Mutating a minibinder against an SRPBCC family protein

The target was an SRPBCC family protein from Bacteroidota.

Target sequence: MRKSTTQTISISVQYDMVFEYISNPLTQKEWAINFIKDVKKVDNSFIAITPFGEIPLAFKSDKEMGIIDIILGGGEPIPTRLIKNNGGCEYVFTLFQPKEMPDSVWENEGIPGLIEELKALKSILERK

Starting binder sequence: MRITAEEMRDALAELLEERGSELSPKQIRRIAFLLFMFIDPVENREGDYVLLVETRDDVKAAFERILAEE

This is the structural model for those sequences.
């Protein structure tokens, strides 16, 4: 069984605005700063620019169900959910430890990095 | 020709010992996480599976790219 972390963050912004922002591949570079340098739209698809190269980026989302699944390189979906909360929302992000990543890197770099990204997301959205 | 995860850790540790003071704590976290995220084949934009990190030189190149961003 792979280790995982589920992080949440409360965002004091209306659901529709938060959903449209997070589900837009082109905004990922603004908050997912530990992973994505940029995103380019190529025809009807998206390419994530990373320090190691260009890989496909796709989103599978459902606004009514609050689903925002992030798919990098055709791999397993990264499951995220957006939940309405009285004029704001809760964003839920589950990340799985990569297969070859040592536990120390996961615990000391992976999990804290995700927490940092979610704080950046909150800060960006609450400034708009 | 392809290095193991253990060899990748060794290569990174050598670079950090020699040049770690050139990186912020955030950059150190980023390079470690990204290196281990990409030691397996990934799909490129053409749909081909490629190895983004294969050798000690790939580790050094990734280090240099991250350093150059700052």
């Amino acid at each position: 069984m792979r280790k995982s972390t589920t992080q949440t963050i409360s965002i004091s912004v209306q659901y529709d605005m938060v959903f449209e922002y997070i589900s837009n591949p082109l905004t990922q570079k603004e908050w997912a700063i530990n992973f994505i340098k940029d995103v380019k739209k190529v025809d009807n698809s998206f390419i994530a620019i990373t320090p190691f190269g260009e890989i496909p980026l796709a989103f599978k989302s459902d606004k009514e169900m609050g689903i925002i699944d992030i798919i990098l390189g055709g791999g397993e979906p990264i499951p995220t959910r957006l939940i309405k909360n009285n004029g704001g929302c809760e964003y839920v992000f589950t990340l799985f430890q990569p297969k070859e990543m040592p536990d120390s890197v996961w615990e000391n770099e992976g999990i804290p990095g995700l927490i940092e990204e979610l704080k950046a997301l909150k800060s960006i959205l609450e400034r708009k | 020709m392809r290095i193991t995860a253990e060899e990748m850790r060794d290569a990174l540790a050598e670079l950090l010992e020699e040049r770690g003071s050139e990186l912020s704590p955030k950059q150190i976290r980023r390079i470690a996480f990204l290196l281990f995220m990409f030691i397996d084949p990934v799909e490129n934009r053409e749909g081909d599976y490629v190895l983004l990190v294969e050798t000690r030189d790939d580790v050094k190149a990734a280090f240099e790219r991250i350093l150059a961003e700052e």

Every structure and every judgment of binding below came from computation, not measurement.

1. The first round changed Arg45 to Gln in a binder loop, where the arginine had rested against target Ile47. In the prediction, this mutation weakened binding, and the starting design remained the running best. The variant could not be placed reliably on the target, so the cause was unclear.

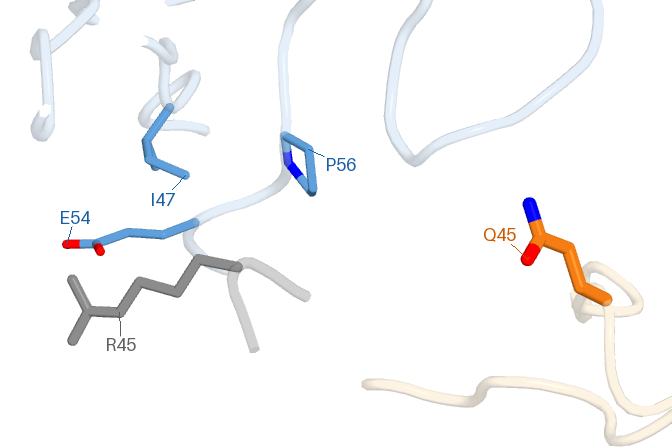
Arg45 to Gln is overlaid on the earlier pose, with the old side chain gray, the new one orange, and target Ile47, Glu54 and Pro56 blue. Here and below, any dashes link polar atoms that lie close in one sampled model; a bond that most other predictions lack is treated as absent in the text.

2. Val50 to Lys altered a binder loop residue that had no steady partner on the target. The model expected binding to rise sharply, and Lys50 was carried forward. The binder shifted its pose, with Lys50 lying against target Glu54 and their backbones sharing a hydrogen bond. Binder Arg29 lost its salt bridges to target Glu109 and Glu116, while binder Lys26 gained one to Glu109. The backbone pairing probably anchored the loop, perhaps helped by a positive side chain near an acidic one.

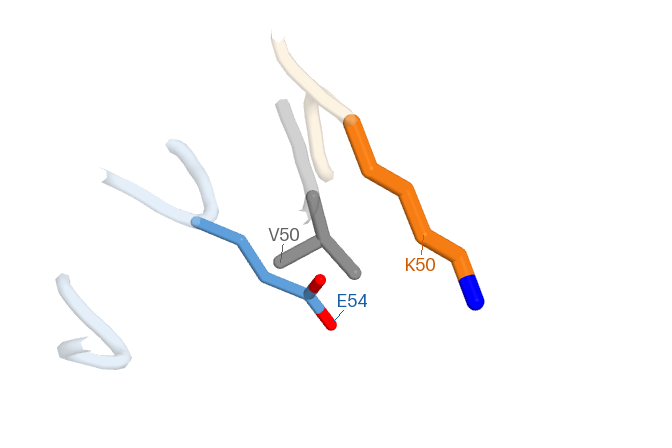
Val50 to Lys is shown beside target Glu54, with the old binder overlaid on the new pose.

3. Leu52 to Tyr changed a binder loop residue that touched target Phe52 and Gly53 and formed a backbone hydrogen bond with the former. The predicted verdict was greatly reduced binding, so the running best kept its leucine. No trustworthy pose emerged to explain the loss.

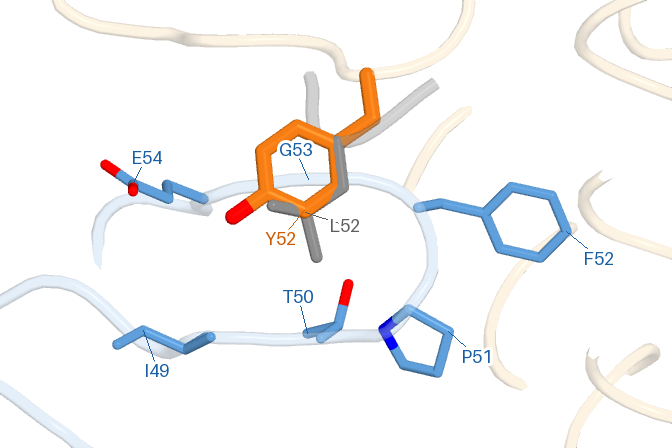
Binder Leu52 to Tyr is shown with target residues Ile49 through Glu54.

4. Asp48 to Asn removed a negative charge from the binder loop, at a position with no consistent target contact. As modelled, the mutation weakened binding severely and was dropped. The variant's placement was uncertain, and the contacts offered no explanation.

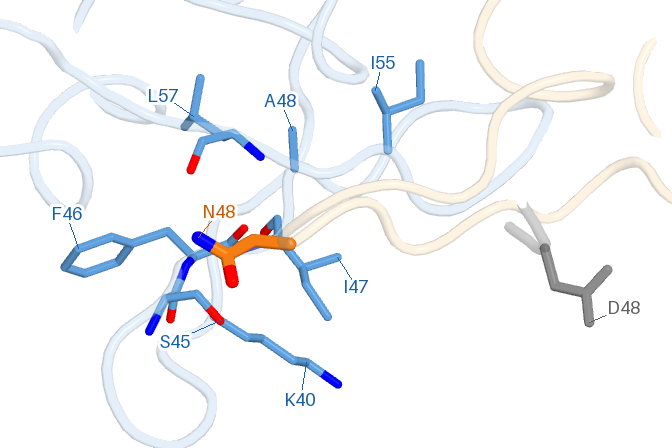
Asp48 to Asn is overlaid on the earlier pose near target Lys40, Ile47 and Ile55.

5. Arg29 to Asp reversed a charge in the binder's second helix, where the arginine lay against target Val105, Asn108 and Glu109. For this mutation, the model expected binding to rise substantially, and Asp29 joined Lys50 in the running best. Asp29 hydrogen-bonded to target Asn108, while its neighbor Arg30 gained a salt bridge to target Glu109 and a hydrogen bond to target Asn34. Removing one of two adjacent arginines may have freed the glutamate to pair with the other.

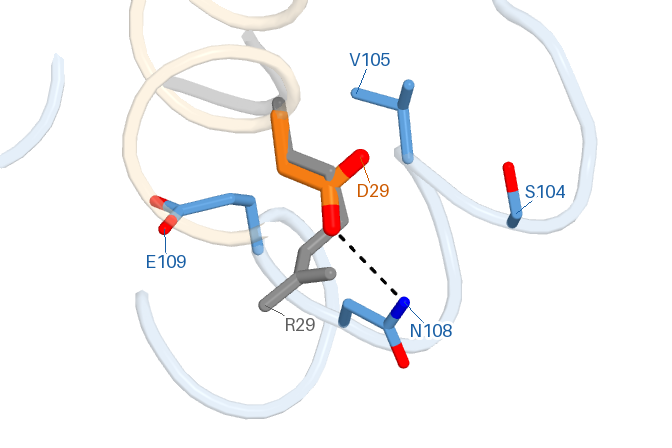
Arg29 to Asp is shown with target Ser104, Val105, Asn108 and Glu109.

6. Phe38 to Leu, in the same binder helix, replaced a ring nestled among target Phe35, Thr50, Phe52, Gly53 and Ile55. The computed verdict was much reduced binding, and Phe38 stayed. Leucine still met the three large hydrophobic residues but missed Thr50 and Gly53, suggesting that a smaller, branched side chain filled this patch less completely.

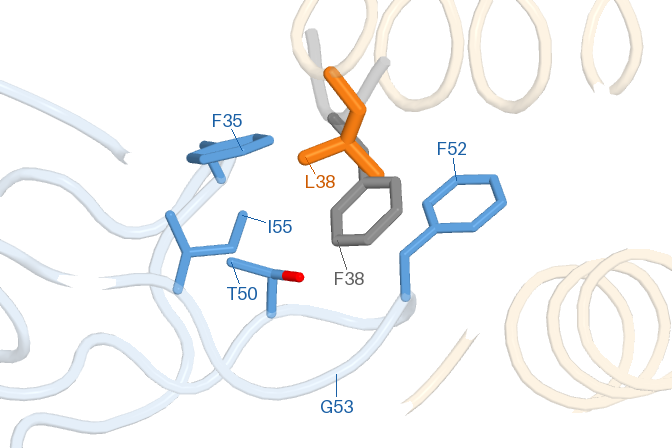
Phe38 to Leu is shown among target Phe35, Thr50, Phe52, Gly53 and Ile55.

7. Phe36 to Ser removed another ring from that helix, one that covered target Glu100, Met101 and Pro102. This mutation was predicted to weaken binding greatly and was discarded. Serine reached only Met101, and binder Arg30 lost a hydrogen bond to target Asn34 and its salt bridge to target Glu109. A small polar side chain probably offered too little surface to keep the helix seated.

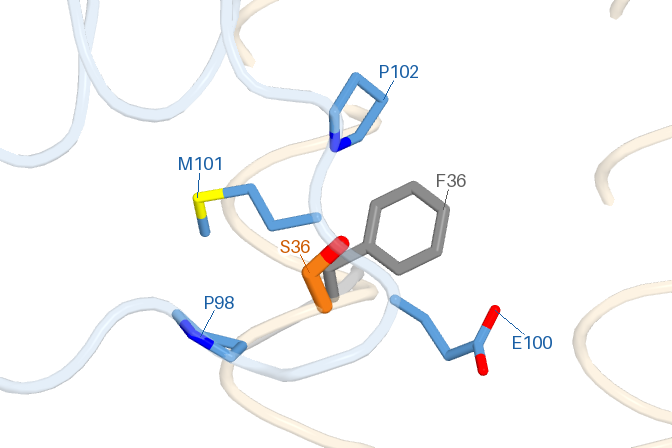
Phe36 to Ser is shown with target Pro98, Glu100, Met101 and Pro102.

8. Arg30 to Asn shortened and neutralized the second-helix binder residue that hydrogen-bonded to target Asn34 and paired with target Glu109. The model expected binding to fall steeply, and Arg30 was retained. No dependable pose was found, but asparagine cannot form a salt bridge, which may account for the loss.

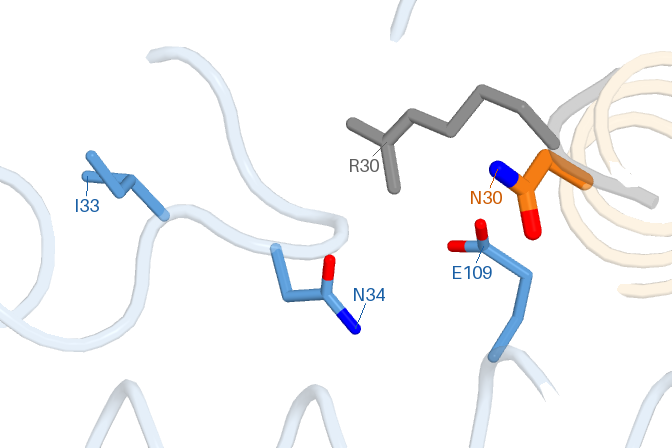
Arg30 to Asn is overlaid on the earlier pose beside target Ile33, Asn34 and Glu109.

9. Phe38 to Met put a flexible chain in place of the binder ring that contacted target Phe35, Thr50, Phe52, Gly53 and Ile55. The predicted verdict was reduced binding, leaving the running best unchanged. Methionine kept all these partners except Gly53, while binder Met37 lost touch with target Pro98 and Met101. Its reach may explain why it cost less than leucine, although it apparently could not replace a flat ring.

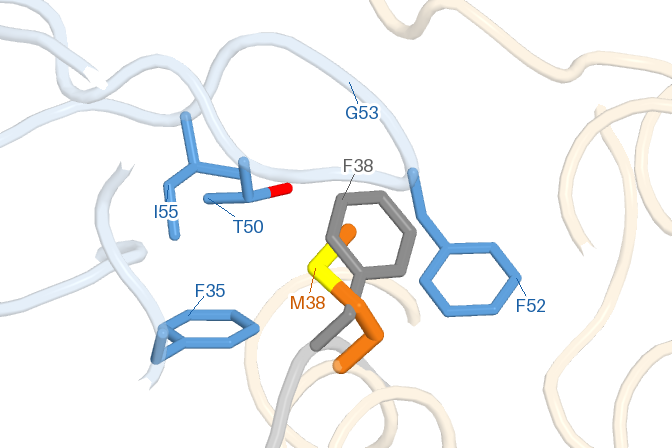
Phe38 to Met is shown among target Phe35, Thr50, Phe52, Gly53 and Ile55.

10. Leu51 to Val trimmed a binder loop residue that only grazed target Phe52 and Gly53. In the computation, the mutation weakened binding, and it was set aside. Valine brushed target Glu54 instead, and binder Leu52 lost both its packing and its backbone hydrogen bond with target Phe52. Branching close to the backbone may have disturbed the loop's shape.

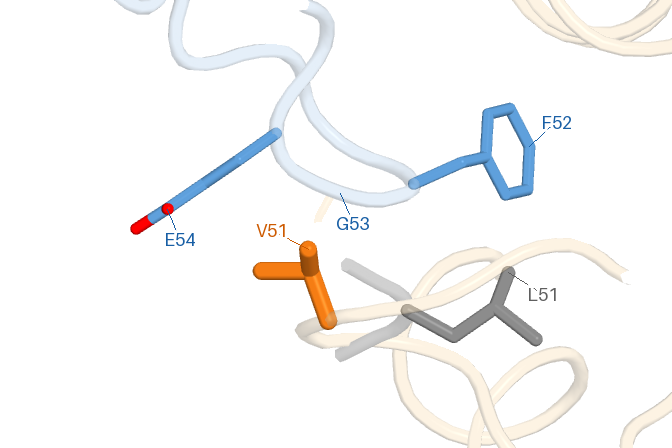
Leu51 to Val is shown with target Phe52, Gly53 and Glu54.

11. Phe38 to Tyr added a hydroxyl to the binder ring seated against target Phe35, Thr50, Phe52, Gly53 and Ile55. The model expected binding to fall sharply, so phenylalanine stayed. Tyrosine lost the Thr50 contact, and binder Arg30 gave up its salt bridge to target Glu109 and a hydrogen bond to target Asn34. This largely nonpolar patch probably accommodated the extra polar group poorly.

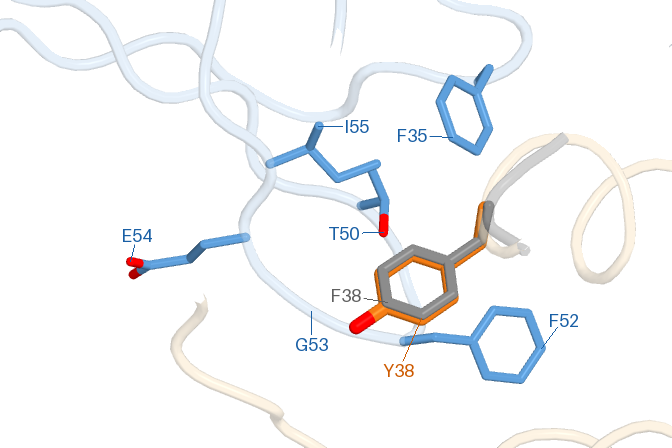
Phe38 to Tyr is shown with target Phe35, Thr50 and Phe52 through Ile55.

12. Phe36 to His placed a smaller, more polar ring where the binder's second helix met target Glu100, Met101 and Pro102. The modelled verdict was reduced binding, and the mutation was not kept. Histidine held Glu100 and Met101 but missed Pro102, and the salt bridges from binder Arg9 and Arg30 disappeared. The loss was milder than with serine, consistent with a need for broad nonpolar coverage of this target loop.

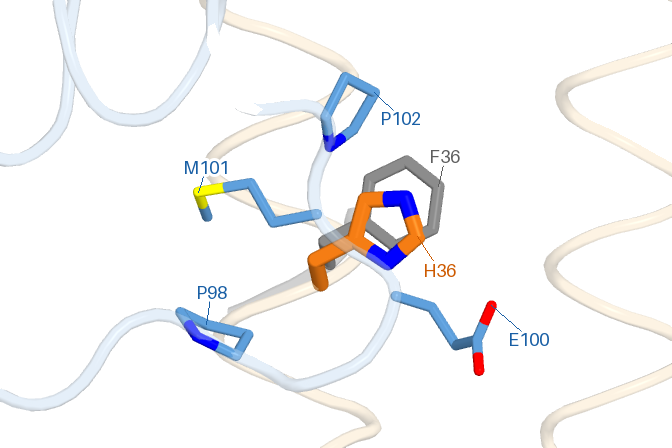
Phe36 to His is shown with target Pro98, Glu100, Met101 and Pro102.

13. Leu52 to Tyr was tried again, now with Asp29 in the binder; the loop leucine still touched target Phe52 and Gly53. This time the mutation was predicted to strengthen binding, and Tyr52 entered the running best. Tyrosine preserved those contacts and the backbone hydrogen bond to target Phe52, adding packing and a hydrogen bond with target Glu54 that probably supplied the gain. Only position 29 distinguished this variant from that of round 3, so the tyrosine's effect apparently depended on a residue outside its own loop.

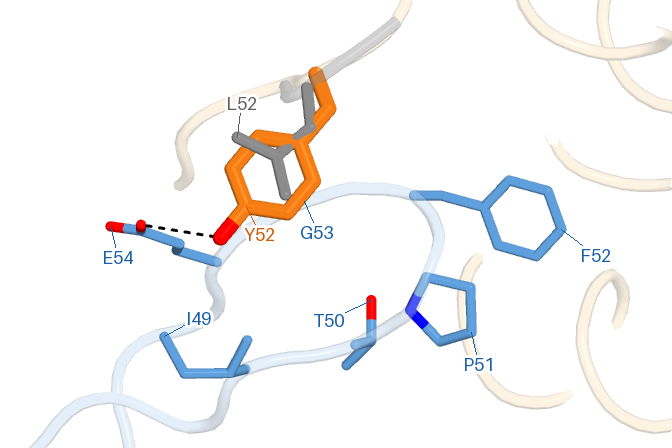
Binder Leu52 to Tyr is shown beside target residues Ile49 through Glu54.

14. Arg30 to Ser removed the binder helix arginine that engaged target Asn34 and Glu109 but also lay near the like charge of target Lys37. The model expected binding to fall greatly, and Arg30 remained. The variant had no reliable placement. As with asparagine, losing reach and charge was probably costly, outweighing any relief from repulsion.

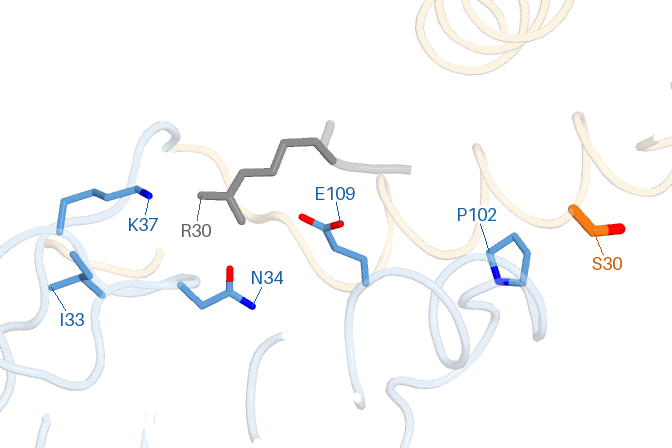
Arg30 to Ser is overlaid on the earlier pose near target Asn34, Lys37 and Glu109.

15. Asp48 to Asn was repeated in the binder loop, where the aspartate now lightly touched target Pro56. The computed verdict was essentially unchanged binding, and the running best kept Asp48. Asparagine made the same glancing contact. The charge seemed to matter little in this background, and the contacts did not explain the contrast with round 4.

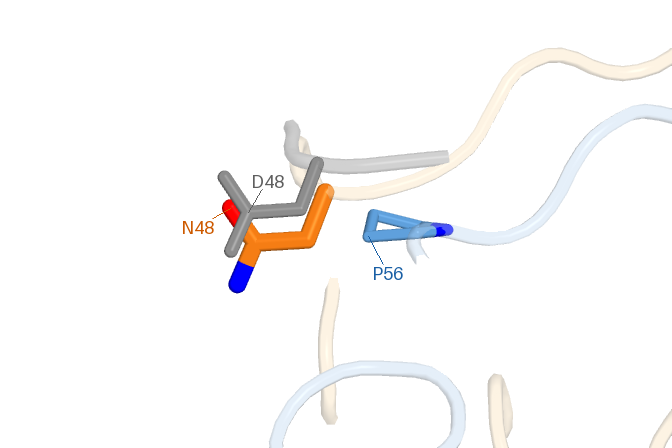
Asp48 to Asn is shown beside target Pro56.

16. Val53 to Leu enlarged a binder loop residue that just reached target Phe52. In the prediction, the mutation weakened binding severely, and Val53 stayed. Leucine made fuller contact with that ring, but binder Glu43 came close to target Glu100. Repulsion between the acids may have contributed, though a similar approach had been tolerated before round 13, leaving the size of the loss unexplained.

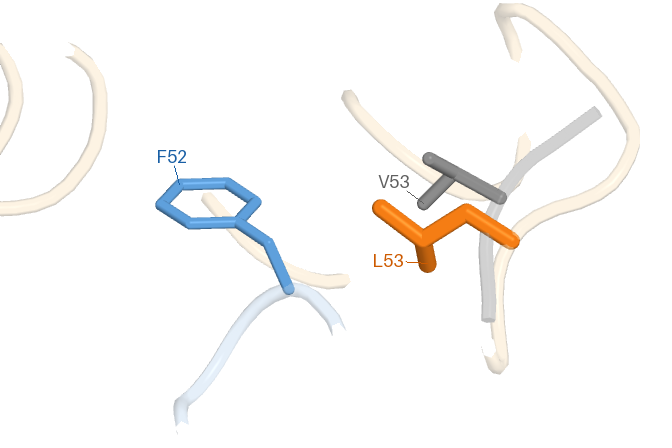
Val53 to Leu is shown beside target Phe52.

The best design overall came from round 13 and carried Val50 to Lys, Arg29 to Asp and Leu52 to Tyr. Its interface was modelled with confidence, and its predicted binding was far better than that of the starting design.

Final binder sequence: MRITAEEMRDALAELLEERGSELSPKQIDRIAFLLFMFIDPVENREGDYKLYVETRDDVKAAFERILAEE

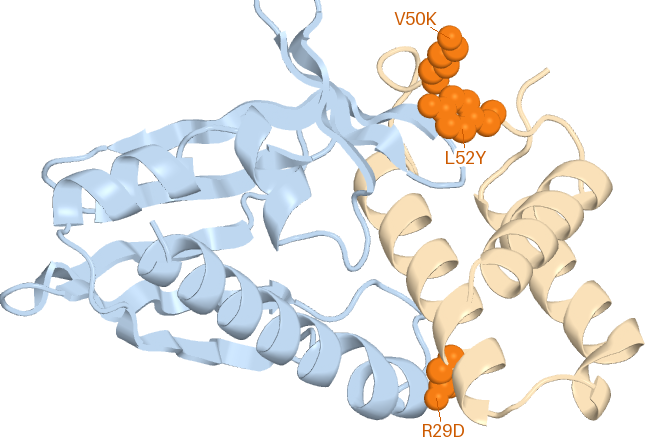
The whole final complex is shown with the target pale blue, the binder pale orange, and the side chains that differ from the start as orange spheres.

Against this target, the predictions favored a binder helix with two nonpolar aromatic anchors: Phe38 in the patch formed by target Phe35, Phe52 and Ile55, and Phe36 over target Glu100 to Pro102. They also favored a long, positive Arg30 to reach target Asn34 and Glu109, with a short Asp29 beside it bonding to target Asn108. In the binder loop, they favored Lys50 and, once Asp29 was present, Tyr52, which paired with the backbone of target Glu54 and Phe52 respectively.

The predictions argued against smaller or more polar side chains at binder positions 36 and 38, and against short neutral ones at 30. They also disfavored Gln45 in the starting design and, later, Val51 and Leu53, a warning that loop residues with little target contact were not necessarily free to change.